The target is a PD-(D/E)XK endonuclease-like domain-containing protein from the Parcubacteria group.

Target sequence: MRQERLIQLSPSSLSLYLECPKCFWLYKEKGIHRPKQTFALQNNFDAILKKYFDKFREMNKIPPELNGKIEGELFKNQELLNKWRNALNPALIYKHPEYNFMLVGGIDDCLFDGEYYIPIDFKTTGSNNFHFNSERYYQHQLDIYNFLLESNGYKTKKIAYLVYYKPEEVIANGVIQFQIAVKKMGTSDERAKKLFEEGIKTLQGPAPKSHSECQYCSWGNENI

Starting minibinder sequence: MKKRFKVTYFPVDDDFDENFDVEKVLEFVDFDKMTSDGILILMDKNGKFGIVTLTKKSDGEED

Here is the predicted structure of the unmutated complex.
């Protein structure tokens, strides 16, 4: 019997599971990816916002656009936060006690209220997300972040913030104007753990049925 | 109408152009159409970044 390798699941891979279980299975079991392109521009804005928040951390302040909209202060330990941000060598992990699977994640930033850690997640992408309920698209991600913090010994109060930087207009001299929206969300460690176990169960079985609205599964069928 | 907003500037890159004309950029902002707080992400000629925050003032607040 060959021993199975350690399989990592993340908020992004579990997003794929929620969108289409078959696409998720093809990705994790066969290495077959959706034919989608990621634009580097969103990664640049994310990096700019992280530097921006780090400047405020150094000053023991919060960005002015968050005044009156969040609880606590920016978490002051920059070195630890940088470890939590690293998705390539993740510090926030949960190894399943029975199966050879690991849940991993990286957070954008974190607040601390003197007792509890509160994740912040930046949203700098895209007009498609403006129509949708934050819970519908991001609840699982925030559940996982709080669960991972708890699993690594950092107490949470089961909330997180989505901070939307919504691109609105490009104006002269390479200037991009953004609107700000802050959404406080309650989280559940139980939901995060359940979703993780659903992903595991799916990968332990045969190729599942696609989601009825999935646009990508025809290319996947040709590669099985 | 920009008087309704507190305007705060922060270099993101330490070597962002210190002579960048933020006031000129603010002339292009349509403050009357702003429905929320906002930011401007600035890029100088060397590809370095700064941020201007645009936050609504409380009644009676001075900038």
């Amino acid at each position: 019997m060959r021993q199975e390798r350690l399989i990592q699941l993340s908020p992004s891979s579990l997003s794929l599971y929620l969108e289409c279980p078959k696409c998720f299975w093809l990705y994790k079991e066969k290495g077959i990816h959706r034919p989608k392109q990621t634009f580097a521009l969103q990664n640049n804005f994310d990096a700019i916002l992280k530097k921006y928040f780090d400047k405020f951390r150094e000053m023991n302040k919060i960005p002015p656009e968050l005044n009156g909209k969040i609880e606590g202060e920016l978490f002051k330990n920059q070195e630890l936060l940088n470890k939590w941000r690293n998705a390539l060598n993740p510090a926030l992990i949960y190894k399943h006690p029975e199966y050879n699977f690991m849940l991993v994640g990286g957070i954008d930033d974190c607040l601390f209220d003197g007792e509890y850690y509160i994740p912040i997640d930046f949203k700098t992408t895209g007009s498609n997300n403006f129509h949708f309920n934050s819970e519908r698209y991001y609840q699982h991600q925030l559940d996982i972040y709080n669960f991972l913090l708890e699993s690594n010994g950092y107490k949470t109060k089961k909330i997180a913030y989505l901070v939307y930087y919504k691109p609105e207009e490009v104006i002269a001299n390479g200037v991009i104007q953004f609107q700000i929206a802050v959404k406080k969300m309650g989280t559940s460690d139980e939901r995060a753990k359940k979703l993780f176990e659903e992903g595991i169960k799916t990968l332990q079985g045969p190729a599942p049925k696609s989601h009825s609205e999935c646009q990508y599964c025809s290319w996947g069928n040709e590669n099985i | 109408m920009k008087k309704r907003f507190k305007v705060t500037y922060f270099p993101v890159d330490d070597d962002f152009d210190e002579n960048f004309d933020v006031e000129k950029v603010l002339e292009f902002v349509d403050f009357d159409k702003m429905t929320s707080d906002g930011i401007l992400i600035l890029m100088d000629k060397n590809g370095k970044f700064g941020i201007v925050t645009l936050t609504k003032k409380s009644d009676g607040e001075e900038d």

All structures and outcomes described here are computed predictions, and none has been measured in an experiment.

## Variant 1: position 10

Swapping binder Phe10 to Met, in the first strand, is predicted to be helpful. The starting design cannot be placed reliably on the target, so there are no earlier contacts to compare. Met10 lies against Tyr52, Lys55, Phe56 and Met59 of a target helix, where a flexible hydrophobic chain may settle more easily than a rigid ring. This variant becomes the reference, the design on which further swaps are made and judged.

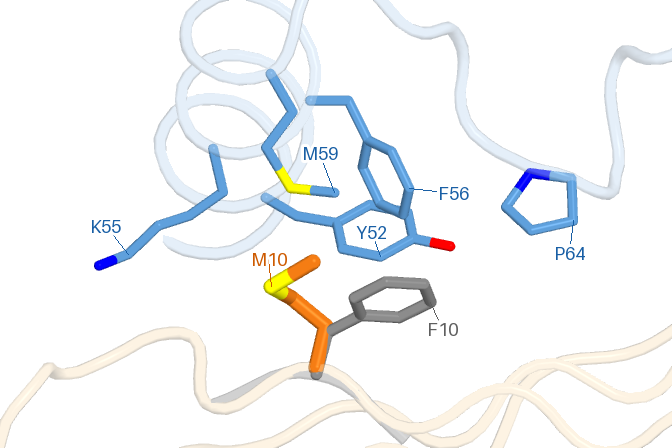
Binder Phe10 to Met, with the old side chain in gray, the new one in orange, and target Tyr52, Lys55, Phe56, Met59 and Pro64 in blue. In every panel, a dashed line is a polar contact in that particular model; only those that persist from model to model count as bonds in the text.

## Variant 2: position 53

With Thr53 to Ser in the binder's third strand, computed binding goes up sharply. Thr53 hydrogen-bonds to target Tyr52 and rests against Pro64 and Glu65. Serine keeps the Pro64 contact but hydrogen-bonds to Glu65, and binder Ile39 now reaches that glutamate too. Losing a methyl group probably relieves crowding in a tight spot. The swap is carried forward.

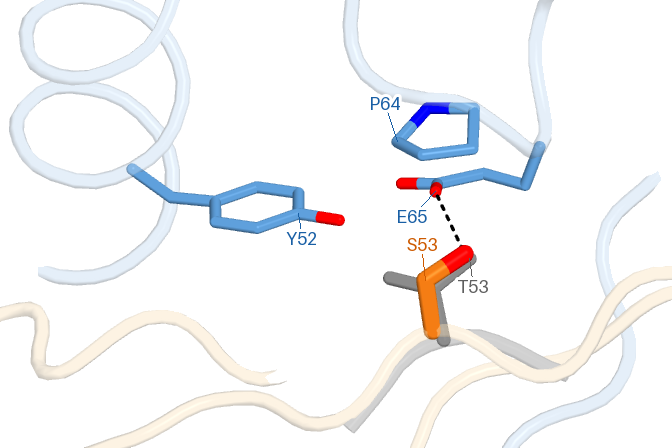
Binder Thr53 to Ser beside target Tyr52, Pro64 and Glu65.

## Variant 3: position 40

Leu40 to Thr, in the binder's second strand, underperforms the reference by a wide margin in silico. Leucine lies against target Gln177, whereas threonine only grazes Val175, Ile176 and Gln177. Binder Ser36 gains a hydrogen bond to the backbone of target Ile180, but binder Ile39 loses its contact with that residue, and binder Met43 loses its backbone hydrogen bond to target Gly174. The shorter, more polar side chain seems to loosen the pairing between binder and target strands. Leu40 stays.

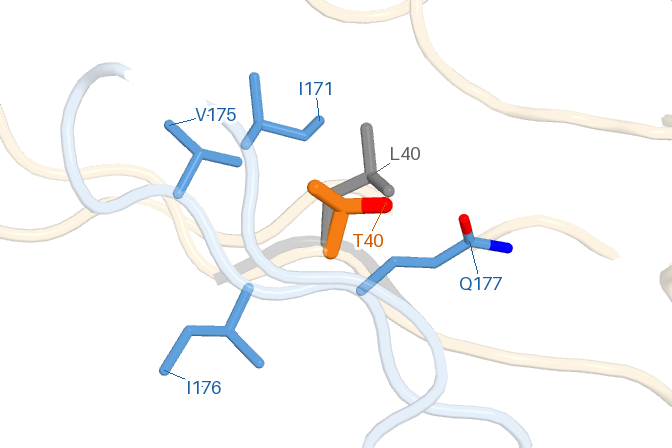
Binder Leu40 to Thr with target Ile171, Val175, Ile176 and Gln177.

## Variant 4: position 36

The binder loop swap Ser36 to Ala is predicted to be harmless, leaving the design about level with the reference. Serine's hydrogen bond to target Gln179 gives way to simple packing, and the backbone bond between binder Met43 and target Gly174 drops out. Neither bond appears decisive here. The reference keeps Ser36.

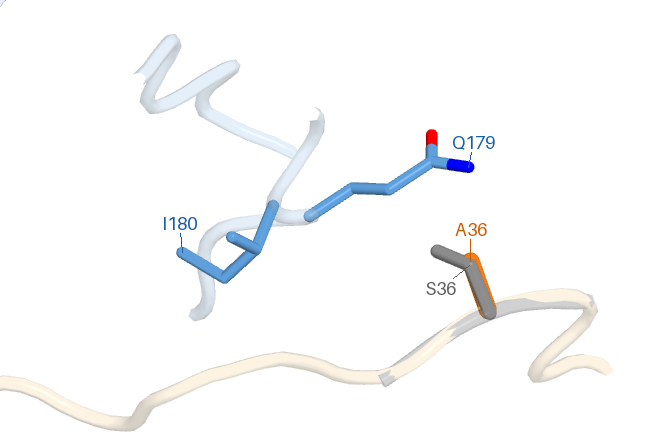
Binder Ser36 to Ala near target Gln179 and Ile180.

## Variant 5: position 10

Changing binder Met10 to Tyr sends computed binding steeply down. Tyrosine still meets target Tyr52 and Phe56 and adds Pro64, but gives up Lys55 and Met59, while binder Thr8 loses its own contact with Pro64. Both aromatic residues tried here fare worse than methionine, which suggests that this patch prefers a slim chain able to bend along the helix. Met10 is retained.

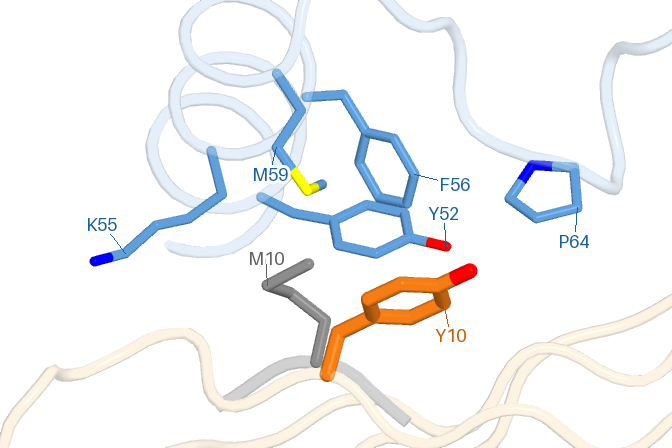
Binder Met10 to Tyr against target Tyr52, Lys55, Phe56, Met59 and Pro64.

## Variant 6: positions 13 and 53

Together, Asp13 to Gln in a binder loop and Ser53 to Ile in the third strand are predicted to be very harmful. In the reference, Asp13 forms a salt bridge with target Lys51 and Ser53 hydrogen-bonds to target Glu65; the variant has no dependable docking arrangement. Removing the charge, replacing the hydroxyl with a bulky branch, or both could be responsible. Neither swap is kept.

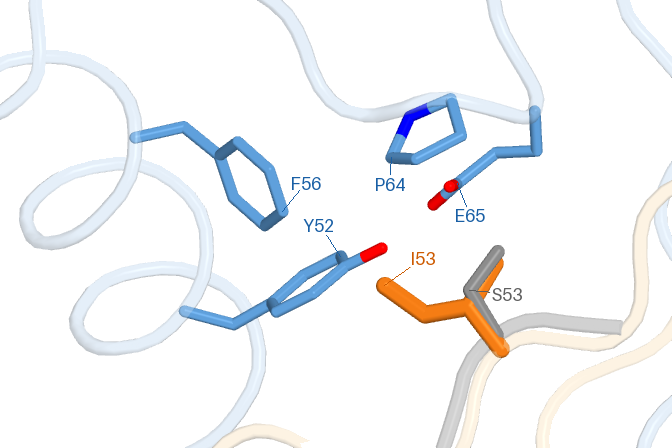
Binder Ser53 to Ile among target Tyr52, Phe56, Pro64 and Glu65.

## Variant 7: position 49

A variant with Phe49 to Ile, in the binder's third strand, underperforms in silico. Both side chains sit against target Ile48, so the contacts do not explain the difference. The larger ring might cover that surface better or support the binder's own fold. Phe49 remains.

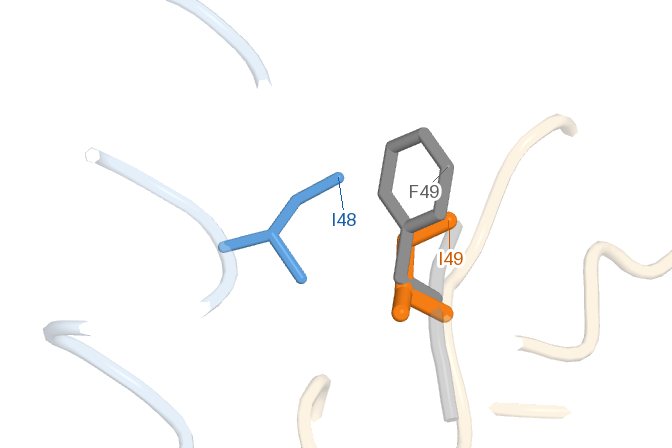
Binder Phe49 to Ile next to target Ile48.

## Variant 8: position 29

Computed binding is essentially unchanged by Val29 to Asn in a binder loop. Valine only brushes target Ile171 and Gln177, and asparagine just skims Ile171. Elsewhere, binder Phe20 picks up target Val175 and binder Ser36 bonds to the backbone of target Ile180, while binder Phe28 and Ile39 lose their respective contacts with target Ile171 and Ile180. Position 29 is probably peripheral enough to accept a polar residue. The reference stays as it is.

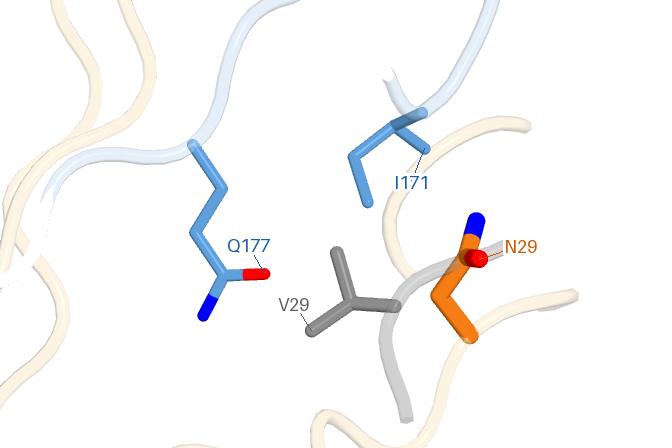
Binder Val29 to Asn near target Ile171 and Gln177.

## Variant 9: position 53

Binder Ser53 to Lys is predicted to be strongly harmful. Serine fits against target Pro64 and Glu65, but with lysine the binder can no longer be positioned with confidence. Although a positive charge might seem to complement Glu65, the likely obstacle is lack of room, in line with serine's advantage over threonine. Ser53 is kept.

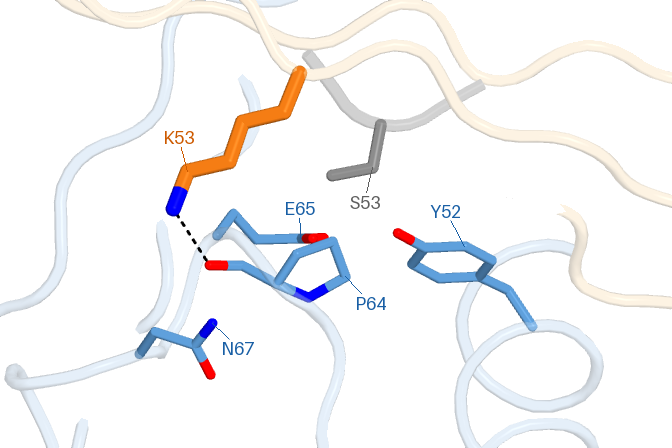
Binder Ser53 to Lys with target Tyr52, Pro64, Glu65 and Asn67.

## Variant 10: positions 39 and 53

Combining Ile39 to Val and Ser53 to Leu, in the binder's second and third strands, drives computed binding far down. Ile39 in the reference touches target Glu65, Tyr165, Phe178 and Ile180 and pairs its backbone with Phe178. The variant yields no trustworthy complex to inspect. Crowding by leucine would fit the other results at position 53, but trimming the well-packed Ile39 may also cost something, and the effects cannot be separated. Both swaps are dropped.

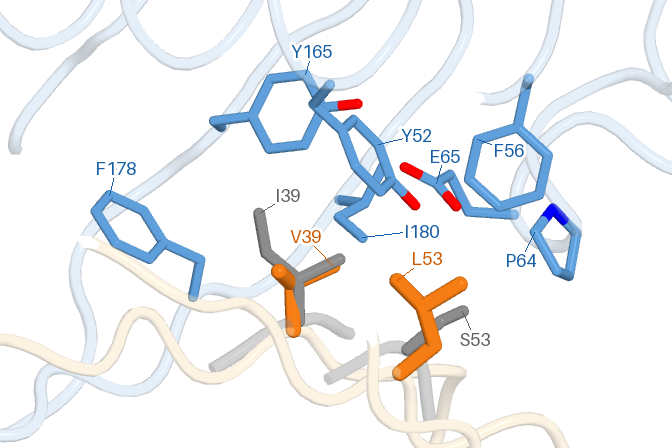
Binder Ile39 to Val and Ser53 to Leu amid target Tyr52, Phe56, Pro64, Glu65, Tyr165, Phe178 and Ile180.

## Variant 11: positions 41 and 55

With Ile41 to Leu in its second strand and Thr55 to Val in its third, the binder outperforms the reference in silico. Leu41 preserves the contacts with target Phe45 and Phe178 and the backbone hydrogen bond to Ile176, and it also reaches target Ile48. Val55 touches target Pro64 and Glu65 as threonine does, with a methyl in place of the hydroxyl. Fuller hydrophobic packing at either site could account for the gain, so neither swap can be credited alone. Both enter the new reference.

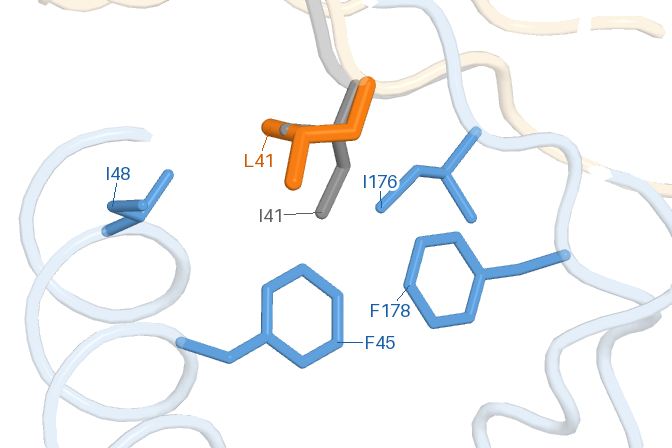
Binder Ile41 to Leu with target Phe45, Ile48, Ile176 and Phe178.

## Variant 12: positions 20 and 51

Phe20 to Met in a binder loop, paired with Ile51 to Lys in the third strand, is predicted to be severely harmful. Before the swaps, Phe20 makes only glancing contact with target Val175, and Ile51 leans on target Tyr52; afterwards, no credible binding geometry emerges. Forcing a charge into a largely hydrophobic contact is a plausible cause, though Phe20 may also matter to the binder's fold. The reference is unchanged.

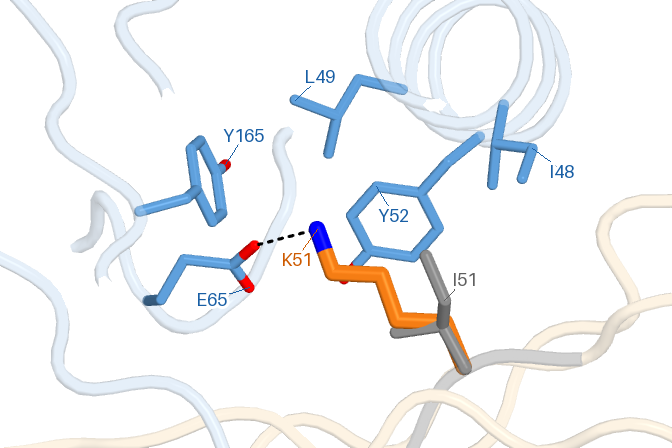
Binder Ile51 to Lys among target Ile48, Leu49, Tyr52, Glu65 and Tyr165.

## Variant 13: position 37

Computed binding goes down with the binder loop swap Asp37 to Leu. The backbone hydrogen bond to target Ile180 survives, but the salt bridge to target Lys69 is traded for packing against Glu65, Lys69 and Ile180. Binder Ser36 lets go of target Gln179, which binder Thr35 now lies against, and binder Ile39 loses target Glu65. The added nonpolar contact apparently does not repay the lost charge pair and these neighboring changes. Asp37 stays.

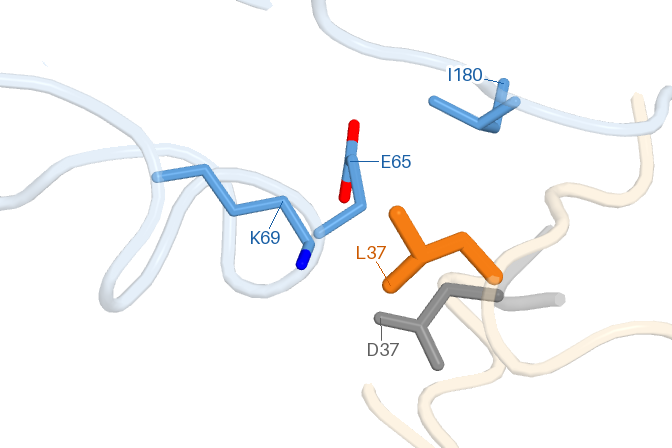
Binder Asp37 to Leu beside target Glu65, Lys69 and Ile180.

## Variant 14: position 12

Val12 to Met, in the loop after the binder's first strand, underperforms heavily in silico. Valine sits against target Lys51 and Tyr52, and methionine keeps both while adding Ile48, so the contacts alone do not account for the drop. Perhaps the longer chain fits poorly or holds the loop less firmly. Val12 is retained.

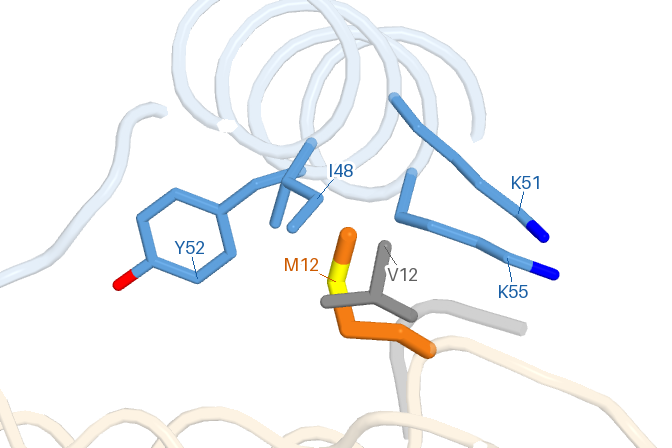
Binder Val12 to Met with target Ile48, Lys51, Tyr52 and Lys55.

## Variant 15: position 55

Swapping binder Val55 to Arg is predicted to be harmless, with no clear gain. Arginine maintains the contacts with target Pro64 and Glu65 and extends to Asn67, while binder Ser53 gains a hydrogen bond to the backbone of Glu65. Position 55 probably opens toward solvent, leaving space for a long, charged chain. The reference keeps Val55.

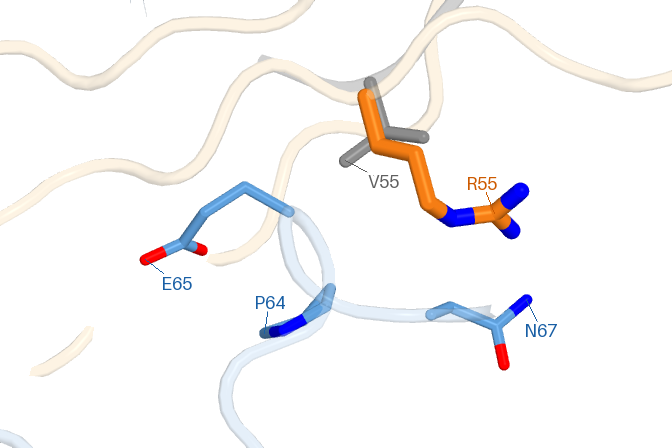
Binder Val55 to Arg near target Pro64, Glu65 and Asn67.

## The final design

The best design overall is variant 11, which carries Phe10 to Met, Ile41 to Leu, Thr53 to Ser and Thr55 to Val. It far outperforms the start in silico, and its interface is predicted with confidence.

Final sequence: MKKRFKVTYMPVDDDFDENFDVEKVLEFVDFDKMTSDGILLLMDKNGKFGIVSLVKKSDGEED

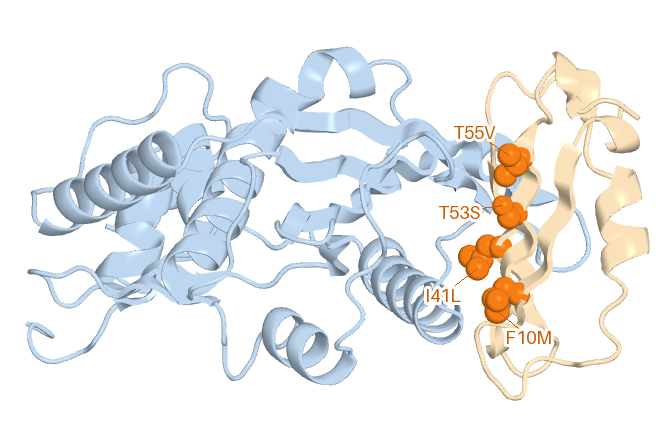
The whole final complex, with the target in pale blue, the binder in pale orange, and side chains that differ from the start as orange spheres.

## What this target wants from a binder

The predictions favor a binder that runs alongside the target's Gly174 to Ile180 stretch, making backbone hydrogen bonds from binder positions 37, 39, 41 and 43. Hydrophobic side chains accompany that pairing: binder Ile39 and Leu41 both meet target Phe178, and leucine does far better than threonine at position 40.

Against the target's helical face, they favor flexible methionine over an aromatic ring at binder position 10, compact valine at 12 and phenylalanine at 49, with Ile51 covering target Tyr52. Beside target Pro64 and Glu65, binder position 53 does best as a small serine, and every design with something larger there fares much worse. Acidic binder residues at 13, 14 and 37 pair with target Lys51, Lys55 and Lys69, although only Asp37 is tested by a swap of its own.

Binder positions 29, 36 and 55 tolerate the alternatives tried. The changes to avoid, by these predictions, are bulk at 53, a ring at 10, a longer chain at 12, a short polar residue at 40, leucine in place of the acid at 37 and, less certainly, a charge at 51.